The target is a DUF2513 domain-containing protein from Paracoccus alkenifer.

Target sequence: MEMGACPYVYLWGMPMRRDDDLIRRLMLDFEASQEFLLVCTPHNQSPHEERLKYYHLKLLADAGLLEESGSRGGIFRMTNAGHDFCAAIRDDAAWARTKAAAASVSGVGLSLLRDISMAFLRKKLSDLGVPLD

Starting minibinder sequence: NSFSDEQLDEMMAQELADAAEDLHEYAEKKGGLDEKQIGRLVKNEYKQLKKRYALIKKKQKEAAEAAN

Structure prediction before any mutation:
Amino acid sequence: MEMGACPYVYLWGMPMRRDDDLIRRLMLDFEASQEFLLVCTPHNQSPHEERLKYYHLKLLADAGLLEESGSRGGIFRMTNAGHDFCAAIRDDAAWARTKAAAASVSGVGLSLLRDISMAFLRKKLSDLGVPLD
Amino acid sequence: NSFSDEQLDEMMAQELADAAEDLHEYAEKKGGLDEKQIGRLVKNEYKQLKKRYALIKKKQKEAAEAAN
């Protein structure tokens, strides 16, 4: 049974879809690691798991949450926006609220997912009396 | 195209050398990395490349068998 008419990004003959829980896991695992960089090199014959990981890292870089470097690509550094995103989604309940809010709107992109997560964090800070804006 | 085990080993070694070169270039141009950090990143990449090439070999074998 097919999902809706969302476009698929094909990499080396297999369809790729955004997996928001994988995005969360990748970001939190990277921030918690002892490494300054994450190396994930592209390859047309990589196992499916590696292709999915690279695809999601590219999406995170497109959204400004990571910065990709290297003459061949595949070297990632977390940006300050990436750290802010991790803080906003680190709590399981916060992540569940972010996903629920995103699910209420058809076609939510990664940039909107980030904005939703940050909006919840800003509301929490405002409720604590922290001046914003 | 299928590749011999020797060709696959050469491809894996080249990928690892390329990754190490890119990491040293990053350190030269942007800083923030020392040789210990590069060593750990290269070691981690080698572990991932071993997994990648094991699966490439498995898929080549499966494809060759399916063509019978």
């Amino acid at each position: 049974m097919e999902m809706g008419a969302c476009p698929y990004v094909y990499l080396w003959g297999m369809p790729m879809r955004r997996d928001d829980d994988l995005i969360r896991r990748l970001m939190l695992d990277f921030e918690a690691s002892q490494e300054f960089l994450l190396v994930c090199t592209p390859h047309n014959q990589s196992p499916h798991e590696e292709r999915l990981k690279y695809y999601h890292l590219k999406l995170l870089a497109d959204a400004g949450l990571l910065e990709e470097s290297g003459s061949r690509g595949g070297i990632f550094r977390m940006t300050n926006a990436g750290h802010d995103f991790c803080a906003a989604i680190r709590d399981d309940a916060a992540w569940a609220r972010t996903k629920a809010a995103a699910a209420s709107v058809s076609g939510v992109g990664l940039s909107l997912l980030r904005d939703i997560s940050m909006a919840f964090l800003r509301k929490k800070l405002s409720d604590l009396g922290v001046p914003l804006d | 195209n299928s590749f011999s085990d020797e060709q696959l080993d050469e491809m894996m070694a080249q990928e690892l050398a390329d990754a190490a070169e890119d990491l040293h270039e990053y350190a030269e141009k942007k800083g923030g990395l020392d040789e210990k950090q590069i060593g750990r990143l290269v070691k981690n990449e080698y572990k991932q490349l071993k997994k990648r090439y094991a699966l490439i070999k498995k898929k080549q074998k499966e494809a060759a068998e399916a063509a019978n």

Every structure and outcome here is a computed prediction, with no experimental confirmation.

Is L55E predicted to damage binding to the target? It isn't; binding improves, and this variant becomes the baseline, the best design so far. In the binder's second helix, L55 rests against target P47, whereas glutamate finds no lasting partner. The binder shifts, bringing its M11 onto target P47 and its E15 onto target P42, while losing some packing elsewhere. The benefit may come from that repositioning.

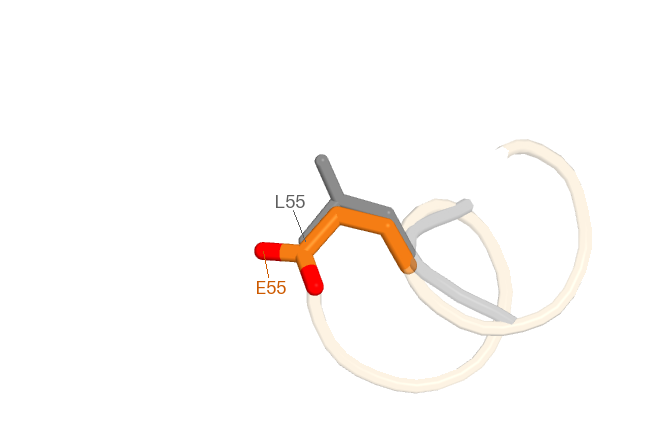
L55E with the old binder overlaid on the new pose, the old side chain gray and the new one orange; target residues, blue in close-ups, are too distant to appear. In every panel, a dashed line is a polar contact in that particular model; the discussion ignores those that don't recur across predictions.

Is F3Y+Q7E+K59A predicted to enhance affinity, reduce it or leave it unchanged? It reduces it, so the baseline stays. The binder's loop residue F3 grazes target Q45 and P47, and tyrosine reaches only Q45. Binder position 7 has no regular partner either way, while alanine removes K59's faint touch on target E49. These small changes do not clearly explain the decline.

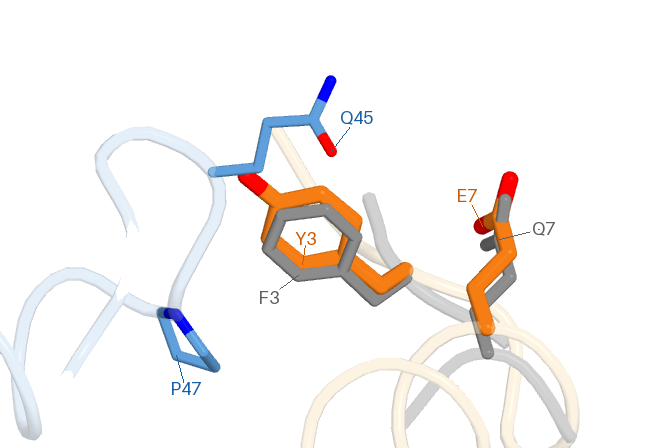
F3Y and Q7E, with target Q45 and P47.

With L8E+E25D+Y26V, does predicted binding drop? Yes, steeply, and no reliable pose emerges. In the baseline's first helix, L8 brushes target P47, E25 hydrogen-bonds to target S71, and Y26 lies against target L37, S69 and I75. Valine cannot cover as much surface as an aromatic ring, making Y26V a plausible but unproven cause.

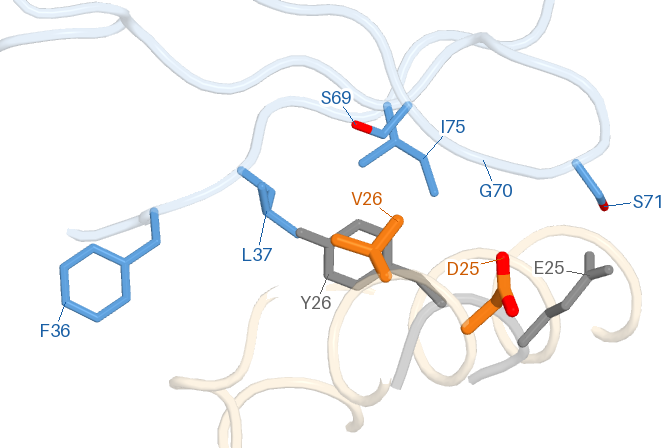
Y26V and E25D, with target F36, L37, S69, G70, S71 and I75.

Would R52F+Y53F+I56V help or hurt the predicted interaction? It would hurt badly, leaving the binder's placement uncertain. In the second helix, R52 forms a salt bridge with target E50, Y53 meets target P47 and E50, and I56 meets target P47 and E49. Removing a charge, a hydroxyl and some bulk together may be too much for this partly acidic patch.

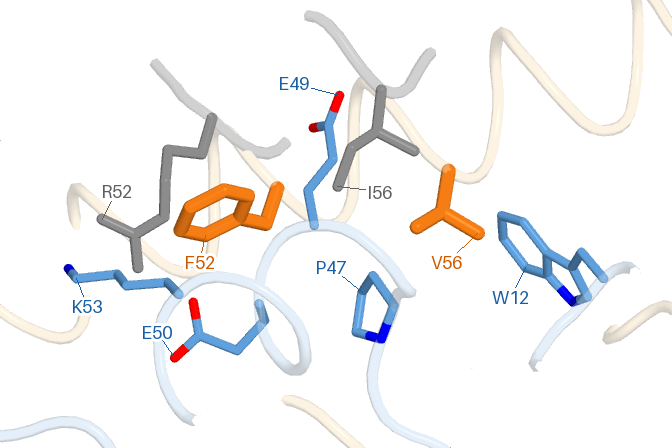
R52F and I56V, with target W12, P47, E49, E50 and K53.

Suppose E45H+K59A were present: would this be a poorer binder in the prediction? Yes, a poorer one, so neither mutation is kept. In the second helix, histidine sits against target V39, which E45 only skims, while alanine gives up the light contact with target E49. The pose shifts, and binder M11 and E15 lose their packing on target P47 and P42. K59A now appears in two weaker variants, though never alone.

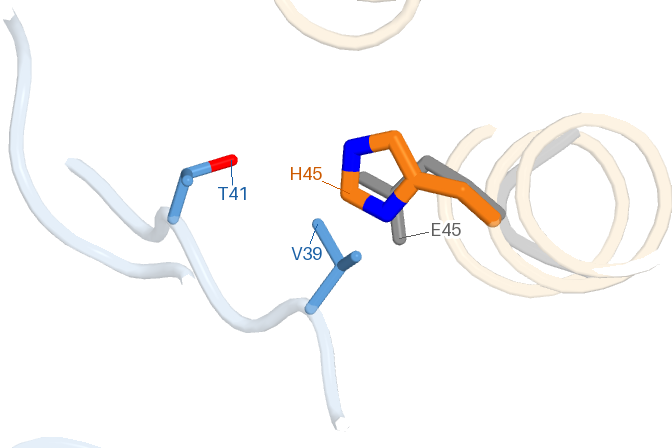
E45H with target V39 and T41, the old binder overlaid on the new pose.

Is E15D+Y26W+R40Q expected to damage binding? It is; binding suffers greatly, with no dependable pose. Binder E15 lies against target P42 and E50, and aspartate shortens its reach. Glutamine cannot reproduce the salt bridge from binder R40 to target E35, and tryptophan may be too bulky for Y26's place on target L37, S69 and I75. Their separate effects are unknown.

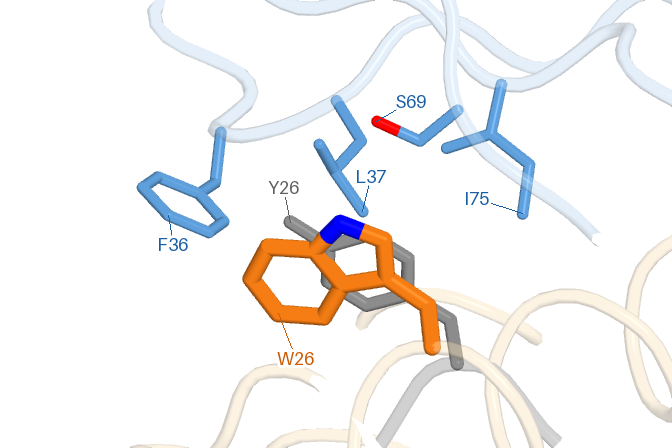
Y26W, with target F36, L37, S69 and I75.

How should E15D+A17R+E45H be categorised by predicted affinity? It is affinity-enhancing, and all three mutations enter the baseline. In the first helix, D15 hydrogen-bonds to target H43, relieving E15's closeness to the similarly charged target E50. Binder position 17 stays unengaged. Binder H45 packs against target V39 and now also hydrogen-bonds to target T41. As the pose shifts, binder D18, L23 and Y26 regain packing on target R72, I75 and F36, respectively. The new hydrogen bonds may help, but the credit belongs to the set.

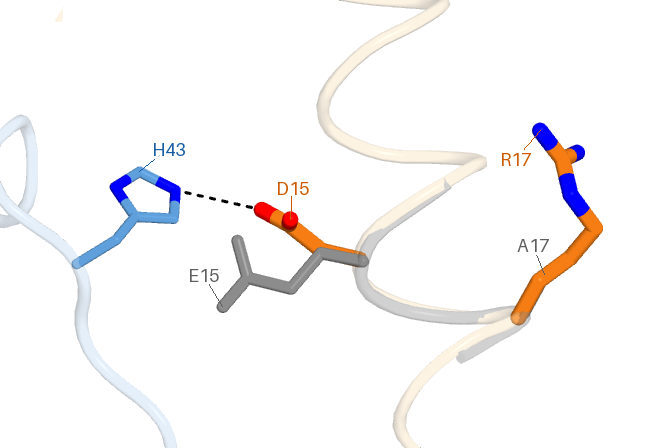
E15D and A17R with target H43, the old binder overlaid on the new pose.

Does predicted binding drop with A19G+K30M? Yes, it falls sharply. In the first helix, glycine loses A19's slight touch on target V39, and uncharged methionine loses K30's salt bridge to target E67. Binder D15 and R52 also give up their hydrogen bonds to target H43. Both the missing charge and glycine's tendency to loosen helices could contribute.

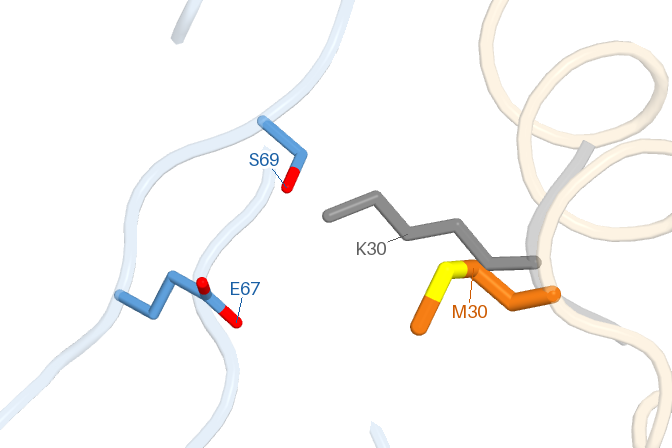
K30M, with target E67 and S69.

Would E25D help or hurt the modelled interaction? Neither, really, and the baseline keeps E25. This first-helix glutamate now only grazes target S71, and the shorter aspartate makes no consistent contact. The position seems to matter little, which points suspicion for the earlier L8E+E25D+Y26V result toward the other two mutations.

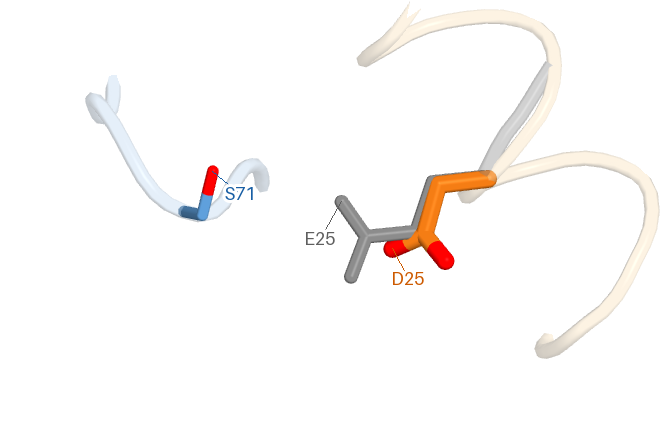
E25D, with target S71.

If L41K+R52L were present, would the binder be predicted to do worse? Yes, far worse, with no trustworthy pose. Lysine puts a charge where binder L41 nestles against target E35 and the hydrophobic L37. Leucine can make neither binder R52's hydrogen bonds to target T41, H43 and S46 nor its salt bridge to target E50. Either change could be responsible.

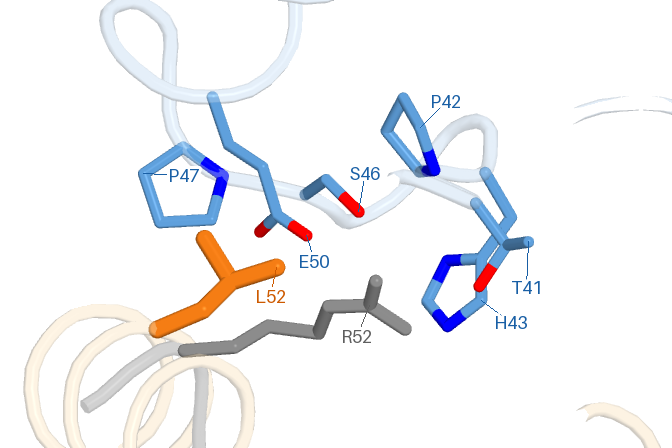
R52L overlaid on the earlier design's pose, with target T41, P42, H43, S46, P47 and E50.

Does E21Q+L23Y+R40K damage predicted binding? It does, severely, and the complex cannot be modelled with confidence. Glutamine removes the charge that pairs binder E21 with target R72. Tyrosine may crowd the spot where binder L23 fits against target V39 and I75. Lysine keeps binder R40's charge but offers target E35 a different reach and geometry.

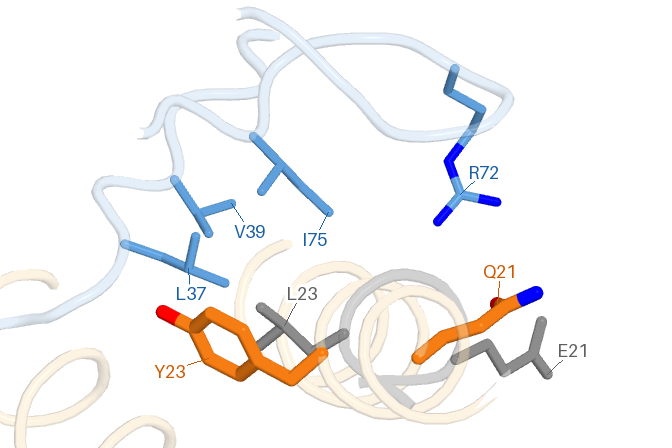
L23Y and E21Q, with target L37, V39, R72 and I75.

Is D18N+R52D predicted to be affinity-enhancing, affinity-reducing or affinity-neutral? It is affinity-enhancing, and both mutations join the baseline. In the first helix, N18 still lies against target R72, with a hydrogen bond replacing the salt bridge. Binder D52 keeps contact with target P47 but loses arginine's hydrogen bonds and places a negative charge near target E50. Binder Q48 gains packing and a hydrogen bond with that same E50, perhaps compensating. The contacts alone would not suggest an improvement.

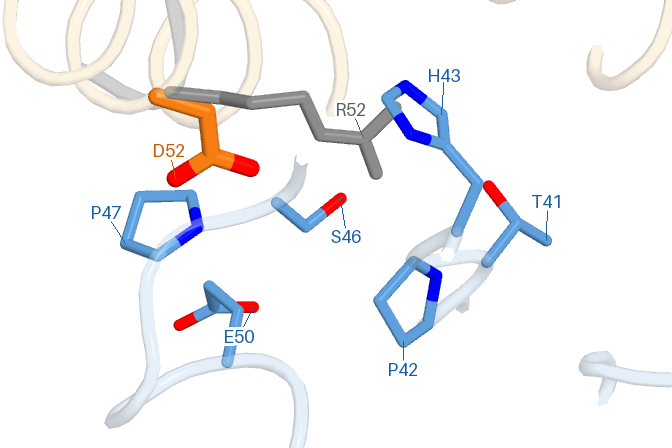
R52D, with target T41, P42, H43, S46, P47 and E50.

With E55L, does computed binding drop? No, it holds steady, and E55 stays. In this baseline, glutamate and leucine both rest on target P47, a contact either side chain's carbon atoms can supply. The earlier advantage of L55E therefore seems to depend on the surrounding sequence and pose.

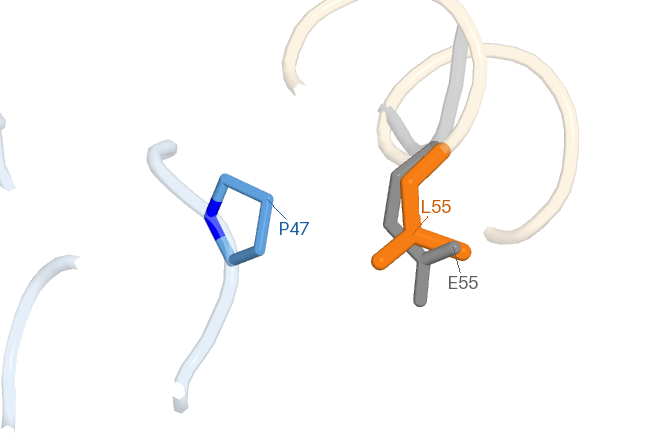
E55L, with target P47.

Would Y26Q+Q48K help or hurt predicted binding? It would hurt a great deal, and the binder adopts a different pose. Glutamine loses the packing of binder Y26 on target F36, L37 and S69. Lysine loses binder Q48's hold on target E50, despite its complementary charge. Every variant replacing Y26 so far fares much worse, suggesting that its ring matters, although each carries other mutations.

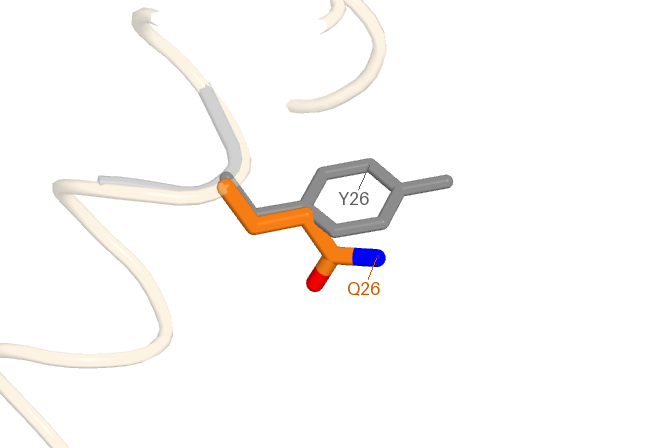
Y26Q, with the old binder overlaid on the new pose and no target residue near enough to draw.

Suppose E28R+D52R+E55L were present: would predicted binding be poorer? No, it would be about as good as before, and the baseline stands. Binder position 28 stays off the interface, and position 55 stays on target P47. Binder R52 recovers its hydrogen bonds to target T41, H43 and S46 and its salt bridge to target E50, while binder Q48 lets go of E50. The two arrangements appear to be comparable alternatives.

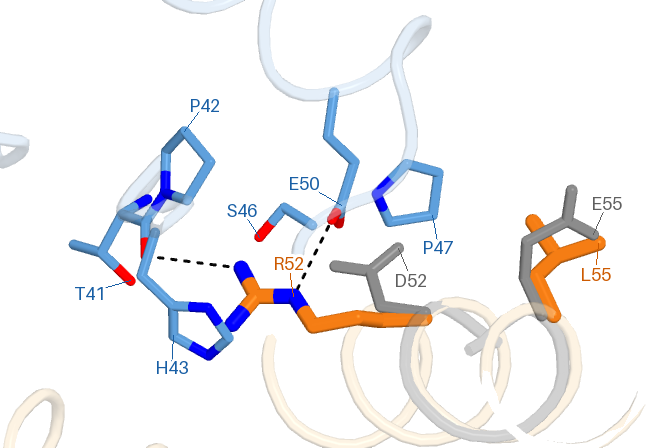
D52R and E55L, with target T41, P42, H43, S46, P47 and E50.

Is M12K+D52R predicted to damage binding? It isn't; binding is stable, and the baseline is unchanged. First-helix position 12 has no lasting partner as either residue. Binder R52 again rebuilds its polar network as binder Q48 leaves target E50, and binder D22 loses its hydrogen bond to target S71. Restoring arginine twice makes little difference, hinting that D18N drives the earlier gain, though it is never tested alone.

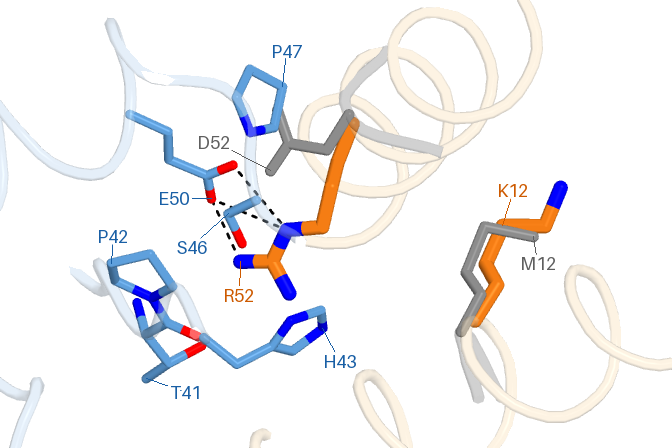
D52R and M12K, with target T41, P42, H43, S46, P47 and E50.

Which category fits the predicted effect of H45M on affinity? It is strongly affinity-reducing, so H45 stays. Methionine still lies against target V39 but loses histidine's hydrogen bond to target T41. Binder D22 and L23 also lose contacts with target S71 and I75, despite gains elsewhere. Packing alone seems insufficient at position 45, consistent with the weaker E45H+K59A variant, whose histidine also lacks that bond.

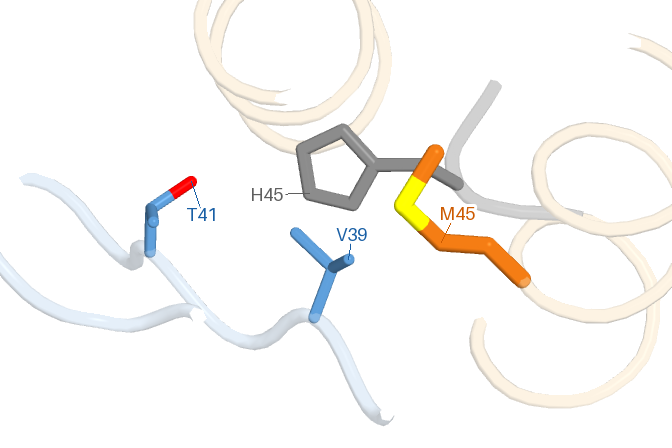
H45M, with target V39 and T41.

The best design overall carries E15D+A17R+D18N+E45H+R52D+L55E. It is predicted to bind far better than the starting design, with a confidently modelled interface.

Final sequence: NSFSDEQLDEMMAQDLRNAAEDLHEYAEKKGGLDEKQIGRLVKNHYKQLKKDYAEIKKKQKEAAEAAN

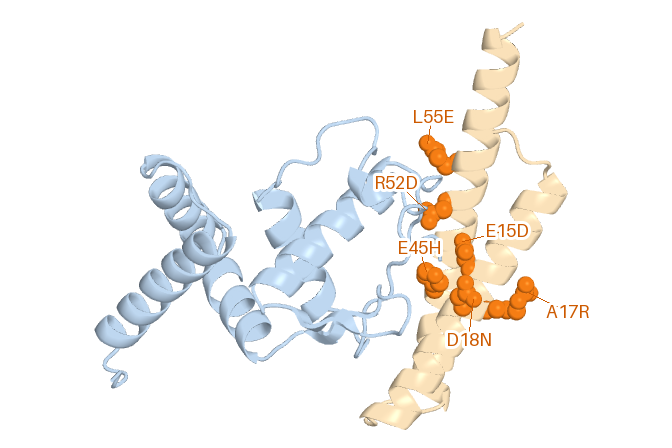
The final complex, with the target pale blue, the binder pale orange and the side chains that differ from the start as orange spheres.

The predictions favor a binder that covers the target's hydrophobic F36, L37, V39 and I75, using tyrosine at binder position 26 and leucines at 23, 33 and 41. Around this patch they favor complementary charges: binder E21 and D22 for target R72, binder K30 for target E67, and binder R40 for target E35. Neutral asparagine at binder position 18 also suits target R72. Most of this evidence comes from combined mutations. The clearest single preference is histidine at binder position 45, where it can both pack on target V39 and hydrogen-bond to target T41.

Near target P47 and E50 there is more freedom: binder R52, or D52 alongside Q48, serves about equally, and position 55 accepts glutamate or leucine. The predictions argue against methionine at binder position 45 and, less directly, against replacing Y26, enlarging L23, charging L41, putting a hydrophobic residue at 52, placing glycine at 19, or removing the charges at 21, 30, 40 and 59.